Student: The target is an HTH hxlR-type domain-containing protein from Bacteroidales, and the binder is a nanobody.

Target sequence: MDDTHYREAICPACGIIDRFGDKWSLRILFLLHQKGTLRFNELLRNTPNVSQKMLATALKKLEADKLVNRKLYPEIPPKVEYSLTSLGKSLMSPLDGIIQWALEHSDEILEHRQKTEKQKRV

Starting nanobody: QLQLVESGGGLVQAGGSLRLSCTASGSTLYMGWFRQGPGKEREFVASINTIFGEKYYVDSVKGRFTISRDNAKNTLYLQMNSLKSEDTAVYYCAATPPGGDDKFDHWGKGTRVTVSS

A model of the two together, with the target as the first chain:
Amino acid sequence: MDDTHYREAICPACGIIDRFGDKWSLRILFLLHQKGTLRFNELLRNTPNVSQKMLATALKKLEADKLVNRKLYPEIPPKVEYSLTSLGKSLMSPLDGIIQWALEHSDEILEHRQKTEKQKRV
Amino acid sequence: QLQLVESGGGLVQAGGSLRLSCTASGSTLYMGWFRQGPGKEREFVASINTIFGEKYYVDSVKGRFTISRDNAKNTLYLQMNSLKSEDTAVYYCAATPPGGDDKFDHWGKGTRVTVSS
Repeated sequence: MDDTHYREAICPACGIIDRFGDKWSLRILFLLHQKGTLRFNELLRNTPNVSQKMLATALKKLEADKLVNRKLYPEIPPKVEYSLTSLGKSLMSPLDGIIQWALEHSDEILEHRQKTEKQKRV
Repeated sequence: QLQLVESGGGLVQAGGSLRLSCTASGSTLYMGWFRQGPGKEREFVASINTIFGEKYYVDSVKGRFTISRDNAKNTLYLQMNSLKSEDTAVYYCAATPPGGDDKFDHWGKGTRVTVSS
């Protein structure tokens, strides 16, 4: 097994995390986890400061990676619903662990960040 | 407020073709065409999701009508081919704004299409 093969094995994990690890994708995942099934306009209303285009881009990525399911019903206009897939649901436990870690350490992290930023102003 | 302006209606012989246009003044999630024939209720004809590009047609127009959109001009089109007398109606442009309640609640004034035999 050469170094090229080993490096390619590590790159897929980074590539996967980079696609769902952005601000909008994480917010969509947690929102769907919390509320279950939502329509595009409900996601738009519940995601402050997201544009229509940014939301669509994030949903396309999450659907392409099998984390979010998009279901169309033939109404007028069509009813389109988004929900977590079983794979997407399985991701939420690791993500919750990261959230709990961040909440546990937030005072320490924010205090040090504030001190570092204050020292740079002078 | 979102405004919709239709054009392109007229008189055409059966078997002929006509293209309708609708220009929107703002952002939309869905745009569509409805029609109301003489003595009939308004009925759905076709719609397009302006973000994902998905198109939907009533069965009676499939294969004859094509809905499309020019994103740069914010203009919806309906290409109507192989027209029949039963296609005679006032055609309305309709839209669903982003962030709304997922209903066609913005309407144009309509453009008349008459298909003569």

What is the site like?

Tutor: The target offers helical residues such as F40, N41, R45 and Q52, strand residues such as R70 and L72, and a nonpolar loop stretch, I76, P77 and P78. Numbering is sequential along each chain, with no antibody scheme. All structures and binding effects here are computed predictions, not experimental measurements.

Student: Is G100E expected to increase the binder's affinity?

Tutor: No; essentially no change is expected, so G100 stays. Its backbone hydrogen-bonds to target R45. Glutamate keeps that bond and adds a backbone bond to target N41, but binder D102 stops packing against N41, which may cancel the benefit.

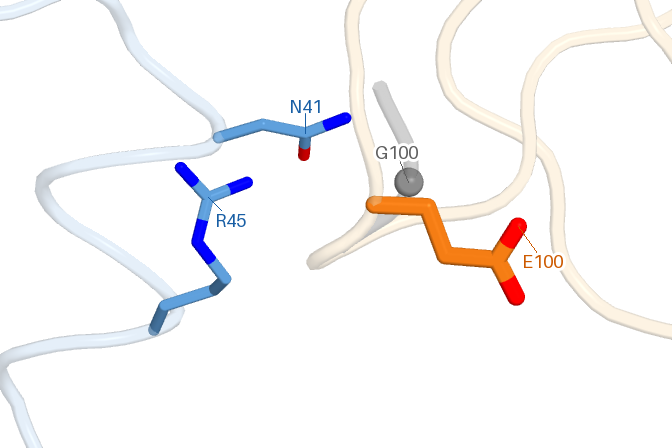
G100E, with the old residue in gray, the new one in orange, and target N41 and R45 in blue. Dashes in these pictures mark polar contacts in a single prediction; a bond that most other predictions lack is treated as absent in the text.

Student: Should I51V go into affinity maturation?

Tutor: Yes; it is predicted to boost binding and enters the working design. Both side chains rest against target Q52, so the contacts don't explain the gain. Valine, one carbon smaller, may simply fit more easily.

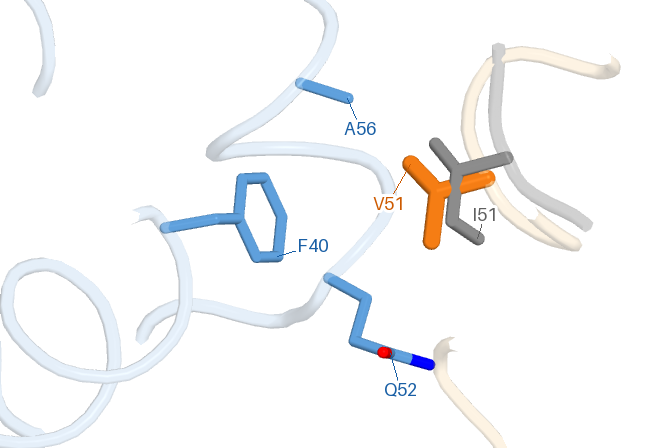
I51V beside target F40, Q52 and A56.

Student: True or false: F52L would boost affinity.

Tutor: False; predicted affinity goes down. Binder F52 lies against target F40, A56 and K60, whereas leucine only grazes target A56, R70 and Y82. The broad ring probably fills a space that leucine cannot.

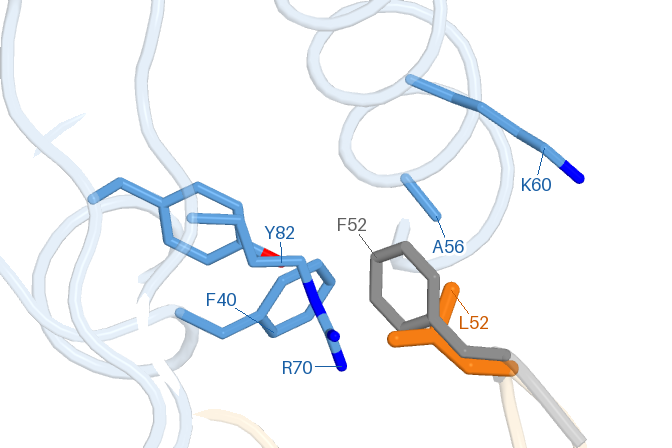
F52L among target F40, A56, K60, R70 and Y82.

Student: Would Y30V be a gain or a loss for binding?

Tutor: A predicted loss. Binder Y30 covers target P77 and P78, but valine reaches only P77. Aromatic faces pack well against proline rings, and valine seems too short to span the pair.

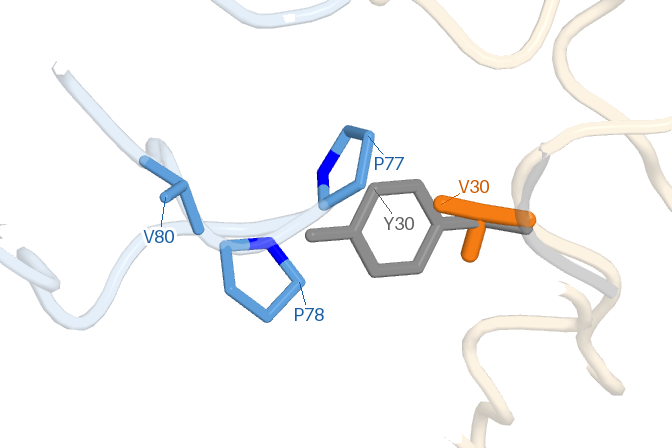
Y30V with target P77, P78 and V80.

Student: Where does the F104Y variant stand relative to the working design?

Tutor: Behind it in modelled binding. Either ring contacts target I76 and P77, so no lost contact accounts for this. Perhaps the added hydroxyl is costly to bury in nonpolar surroundings.

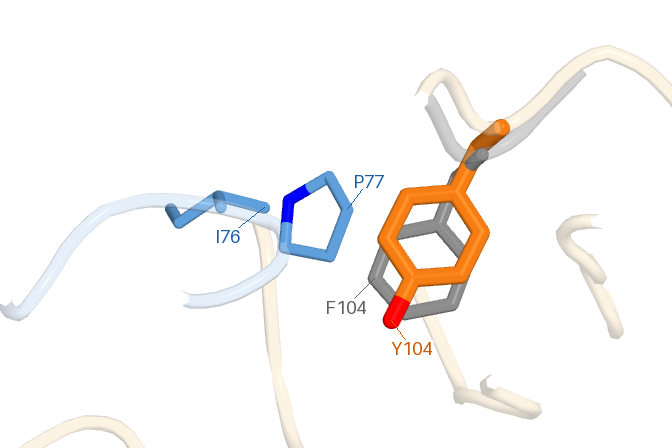
F104Y next to target I76 and P77.

Student: Is L29P expected to increase affinity?

Tutor: No; a large decrease is expected. Binder L29 sits against target F40, and with proline there is no reliable bound arrangement to inspect. Proline shortens the side chain's reach and restricts the backbone, and either could be responsible.

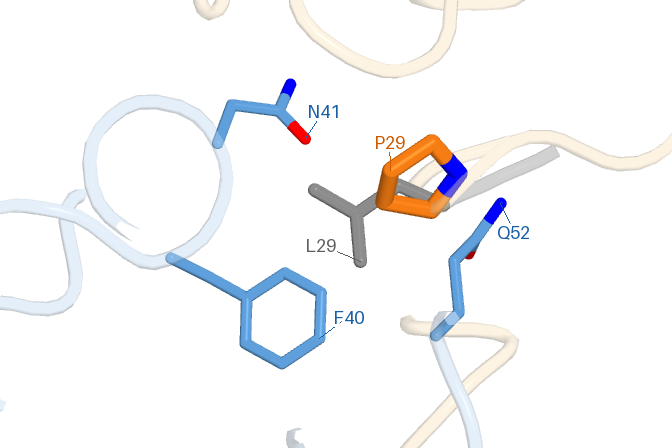
L29P with target F40, N41 and Q52.

Student: Should G100R be carried into maturation?

Tutor: No; it is predicted to undermine binding. Like glutamate, arginine keeps the backbone bond to target R45 and adds one to N41, so that extra bond is no guarantee of a gain. The difference may be charge, since arginine brings a positive group near the positive R45.

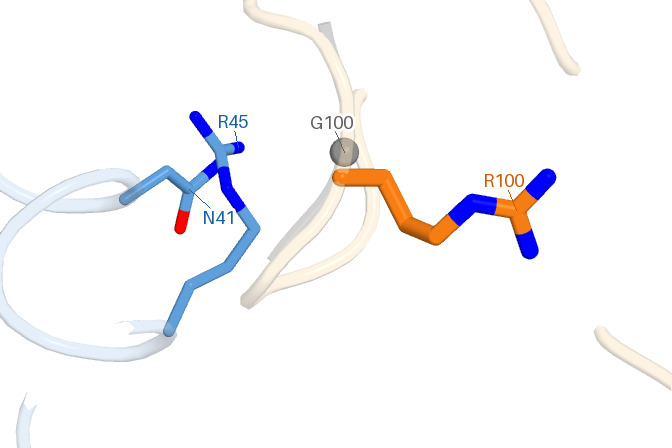
G100R near target N41 and R45.

Student: True or false: G99Y would raise affinity.

Tutor: False; computed affinity stays about level, and G99 is kept. The backbone bonds to target N41 and R45 persist, and the ring adds packing against target L44 and R45. That brings no clear benefit, possibly because glycine's backbone freedom is worth as much.

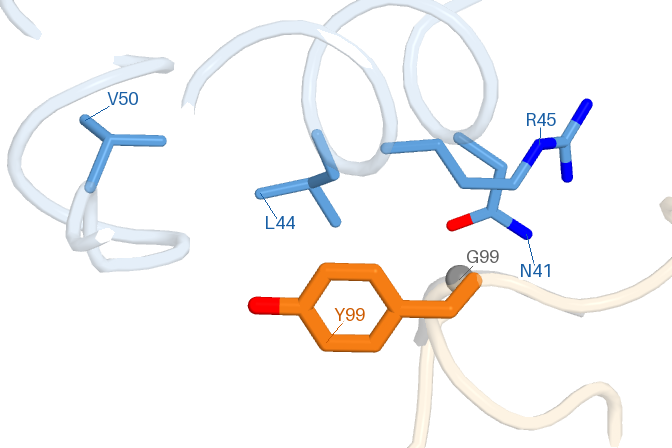
G99Y alongside target N41, L44, R45 and V50.

Student: Is F104I a gain or a loss?

Tutor: A large loss in predicted binding. Binder F104 leans on target I76 and P77, while the isoleucine variant cannot be placed on the target with confidence. Being nonpolar seems insufficient here; the flat ring's shape probably matters too.

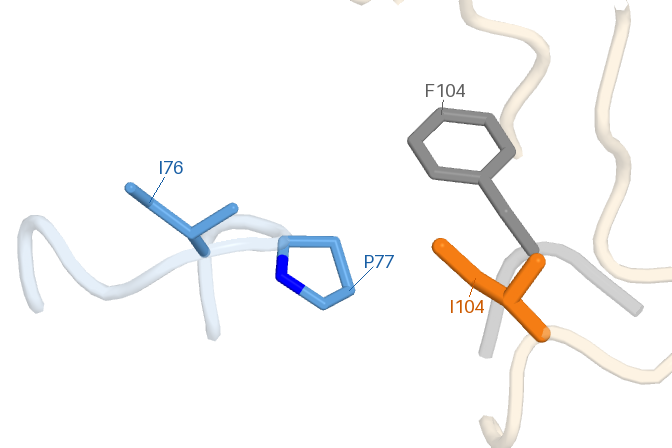
F104I with target I76 and P77.

Student: How does L29D compare with the working design?

Tutor: It falls far behind in predicted binding. Aspartate gives up leucine's contact with target F40 for a hydrogen bond to target N41. A carboxylate is a poor partner for a phenyl face, and together with the proline variant this suggests that leucine's nonpolar contact matters.

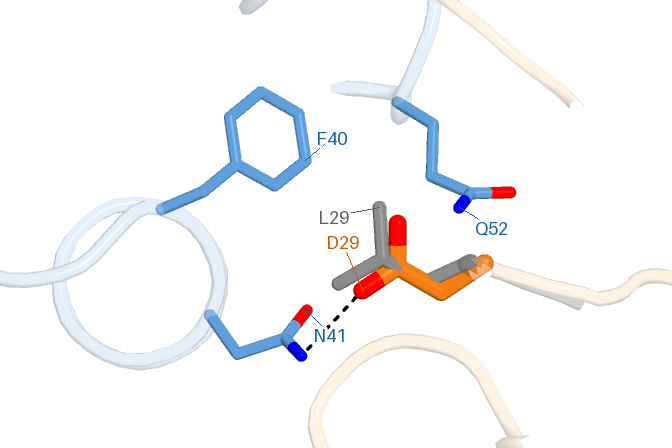
L29D beside target F40, N41 and Q52.

Student: Is F52P expected to strengthen binding?

Tutor: No; a steep drop is expected. The ring's contacts with target F40, A56 and K60 vanish, and proline makes no lasting ones. Binder V51 and P98 also let go of target Q52, while binder L29 and G100 gain contacts with target N41. Proline may distort its loop and shift the wider interface.

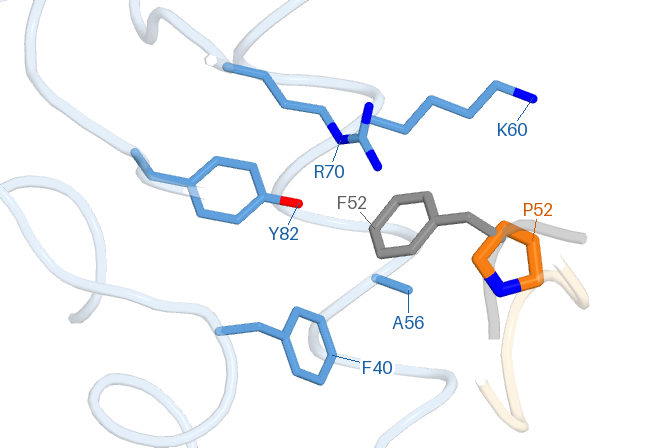
F52P with target F40, A56, K60, R70 and Y82.

Student: Should Y30W go into the maturation round?

Tutor: No; it seems to weaken modelled binding. Tryptophan covers target P77 and P78 as tyrosine does, so the contacts leave the loss unexplained. Its larger ring system may be harder to accommodate.

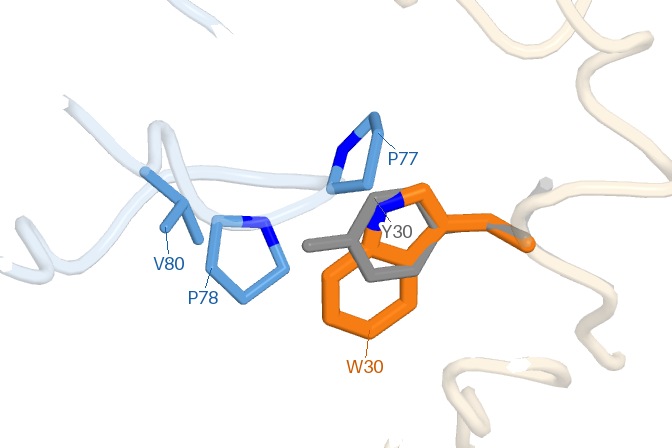
Y30W next to target P77, P78 and V80.

Student: True or false: P97L would improve affinity.

Tutor: True; predicted affinity goes up, and L97 joins V51 in the working design. Proline only brushes target N41, whereas leucine hydrogen-bonds to it through the backbone. Removing proline frees the backbone and restores its amide hydrogen, so the benefit may owe little to the leucine side chain itself.

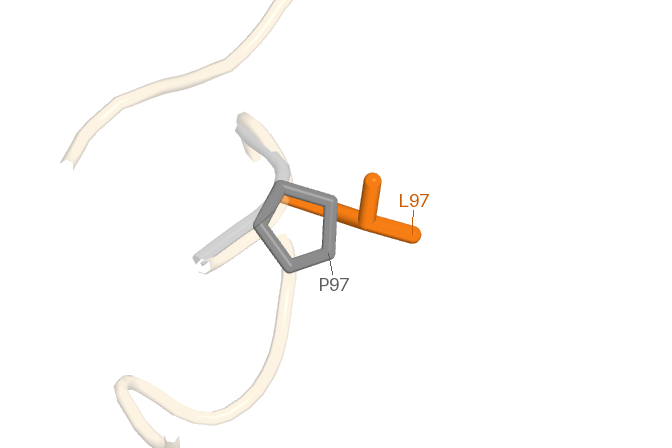
P97L, with no target residue near enough to be drawn.

Student: Would T28N be a gain or a loss?

Tutor: A large predicted loss. Both residues make a backbone hydrogen bond to target Q52, so the contacts offer no explanation. Threonine's branched side chain might help shape the loop that carries binder L29 and Y30.

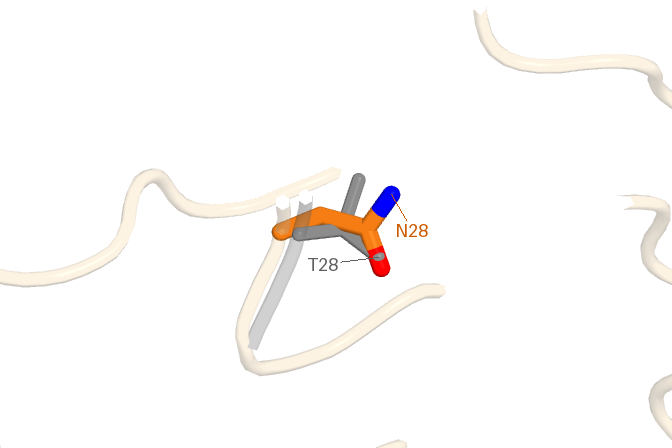
T28N, with no target residue close enough to appear.

Student: Where does F104L stand against the working design?

Tutor: Far behind in computed binding. Leucine still meets target P77 but loses I76. With isoleucine also faring badly, it appears to take a ring to bridge these two loop residues.

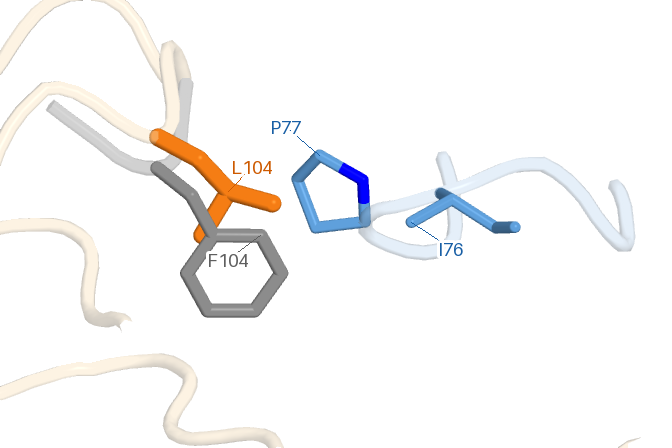
F104L beside target I76 and P77.

Student: Is V51E expected to increase affinity?

Tutor: No; little change is expected, and V51 remains. Glutamate keeps the contact with target Q52, extends along target K53 and A56, and adds a backbone hydrogen bond to target K60. Binder F52 also gains contact with target R70. The cost of stripping water from a charged group may offset these additions.

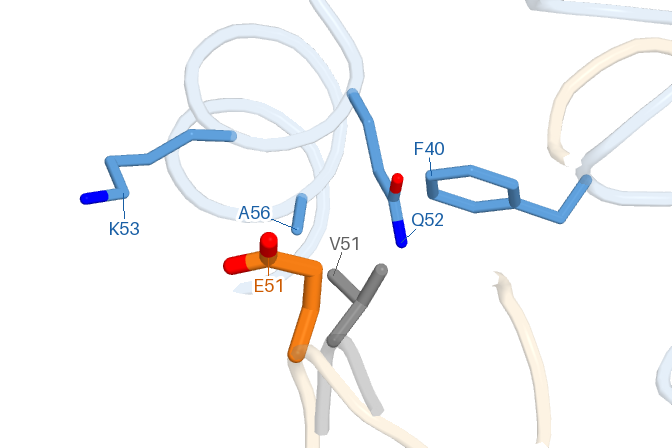
V51E among target F40, Q52, K53 and A56.

Student: Does Y30L belong in the maturation round?

Tutor: No; it is predicted to undermine binding severely. Like valine, leucine holds on to target P77 and gives up P78, which again suggests that spanning both takes a ring. The contacts don't show why leucine's penalty is the larger.

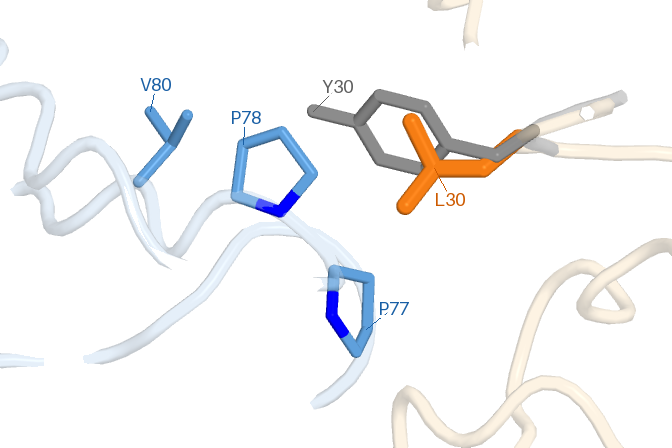
Y30L alongside target P77, P78 and V80.

Student: True or false: T96V would boost affinity.

Tutor: True; modelled affinity rises, and V96 enters the working design. Threonine scarcely reaches target P77, while valine settles against it. The two are similar in shape, but valine has a methyl in place of the hydroxyl, which probably suits the nonpolar proline ring better.

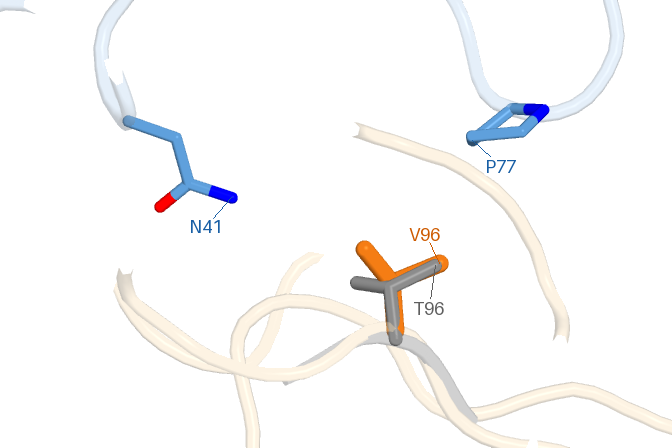
T96V with target N41 and P77.

Student: Which design is best overall?

Tutor: The one carrying I51V, P97L and T96V. It is predicted to bind far better than the starting nanobody, and its interface is modelled with confidence.

Final nanobody: QLQLVESGGGLVQAGGSLRLSCTASGSTLYMGWFRQGPGKEREFVASINTVFGEKYYVDSVKGRFTISRDNAKNTLYLQMNSLKSEDTAVYYCAAVLPGGDDKFDHWGKGTRVTVSS

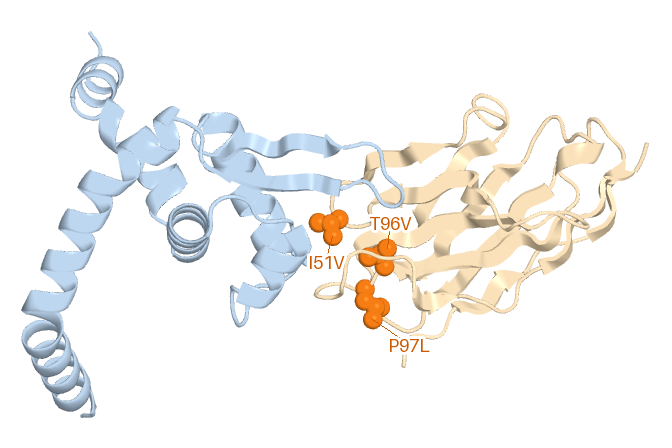
The whole final complex, with the target in pale blue, the binder in pale orange, and binder side chains V51, V96 and L97 as orange spheres.

Student: What does this target want from a binder?

Tutor: The predictions favor closely fitted rings and nonpolar side chains on two patches. At the target's loop, they favor binder Y30 across P77 and P78, binder F104 across I76 and P77, and binder V96 against P77. At the target's helices, they favor binder L29 against F40, binder F52 against F40, A56 and K60, and binder V51 against Q52, though glutamate does about as well there.

They also favor keeping binder T28, and leucine over proline at binder position 97, where the backbone bonds to target N41. Binder G99 and G100 supply further backbone bonds and tolerate tyrosine and glutamate respectively. Salt bridges join binder E54 to target R70 and binder D102 to target R39, but no variant tests their worth.

The changes to avoid, as predicted, are aliphatic replacements for the binder's rings at 30, 52 and 104, tryptophan at 30, tyrosine at 104, proline at 29 or 52, aspartate at 29, asparagine at 28 and arginine at 100. Extra contacts alone do not ensure better modelled binding.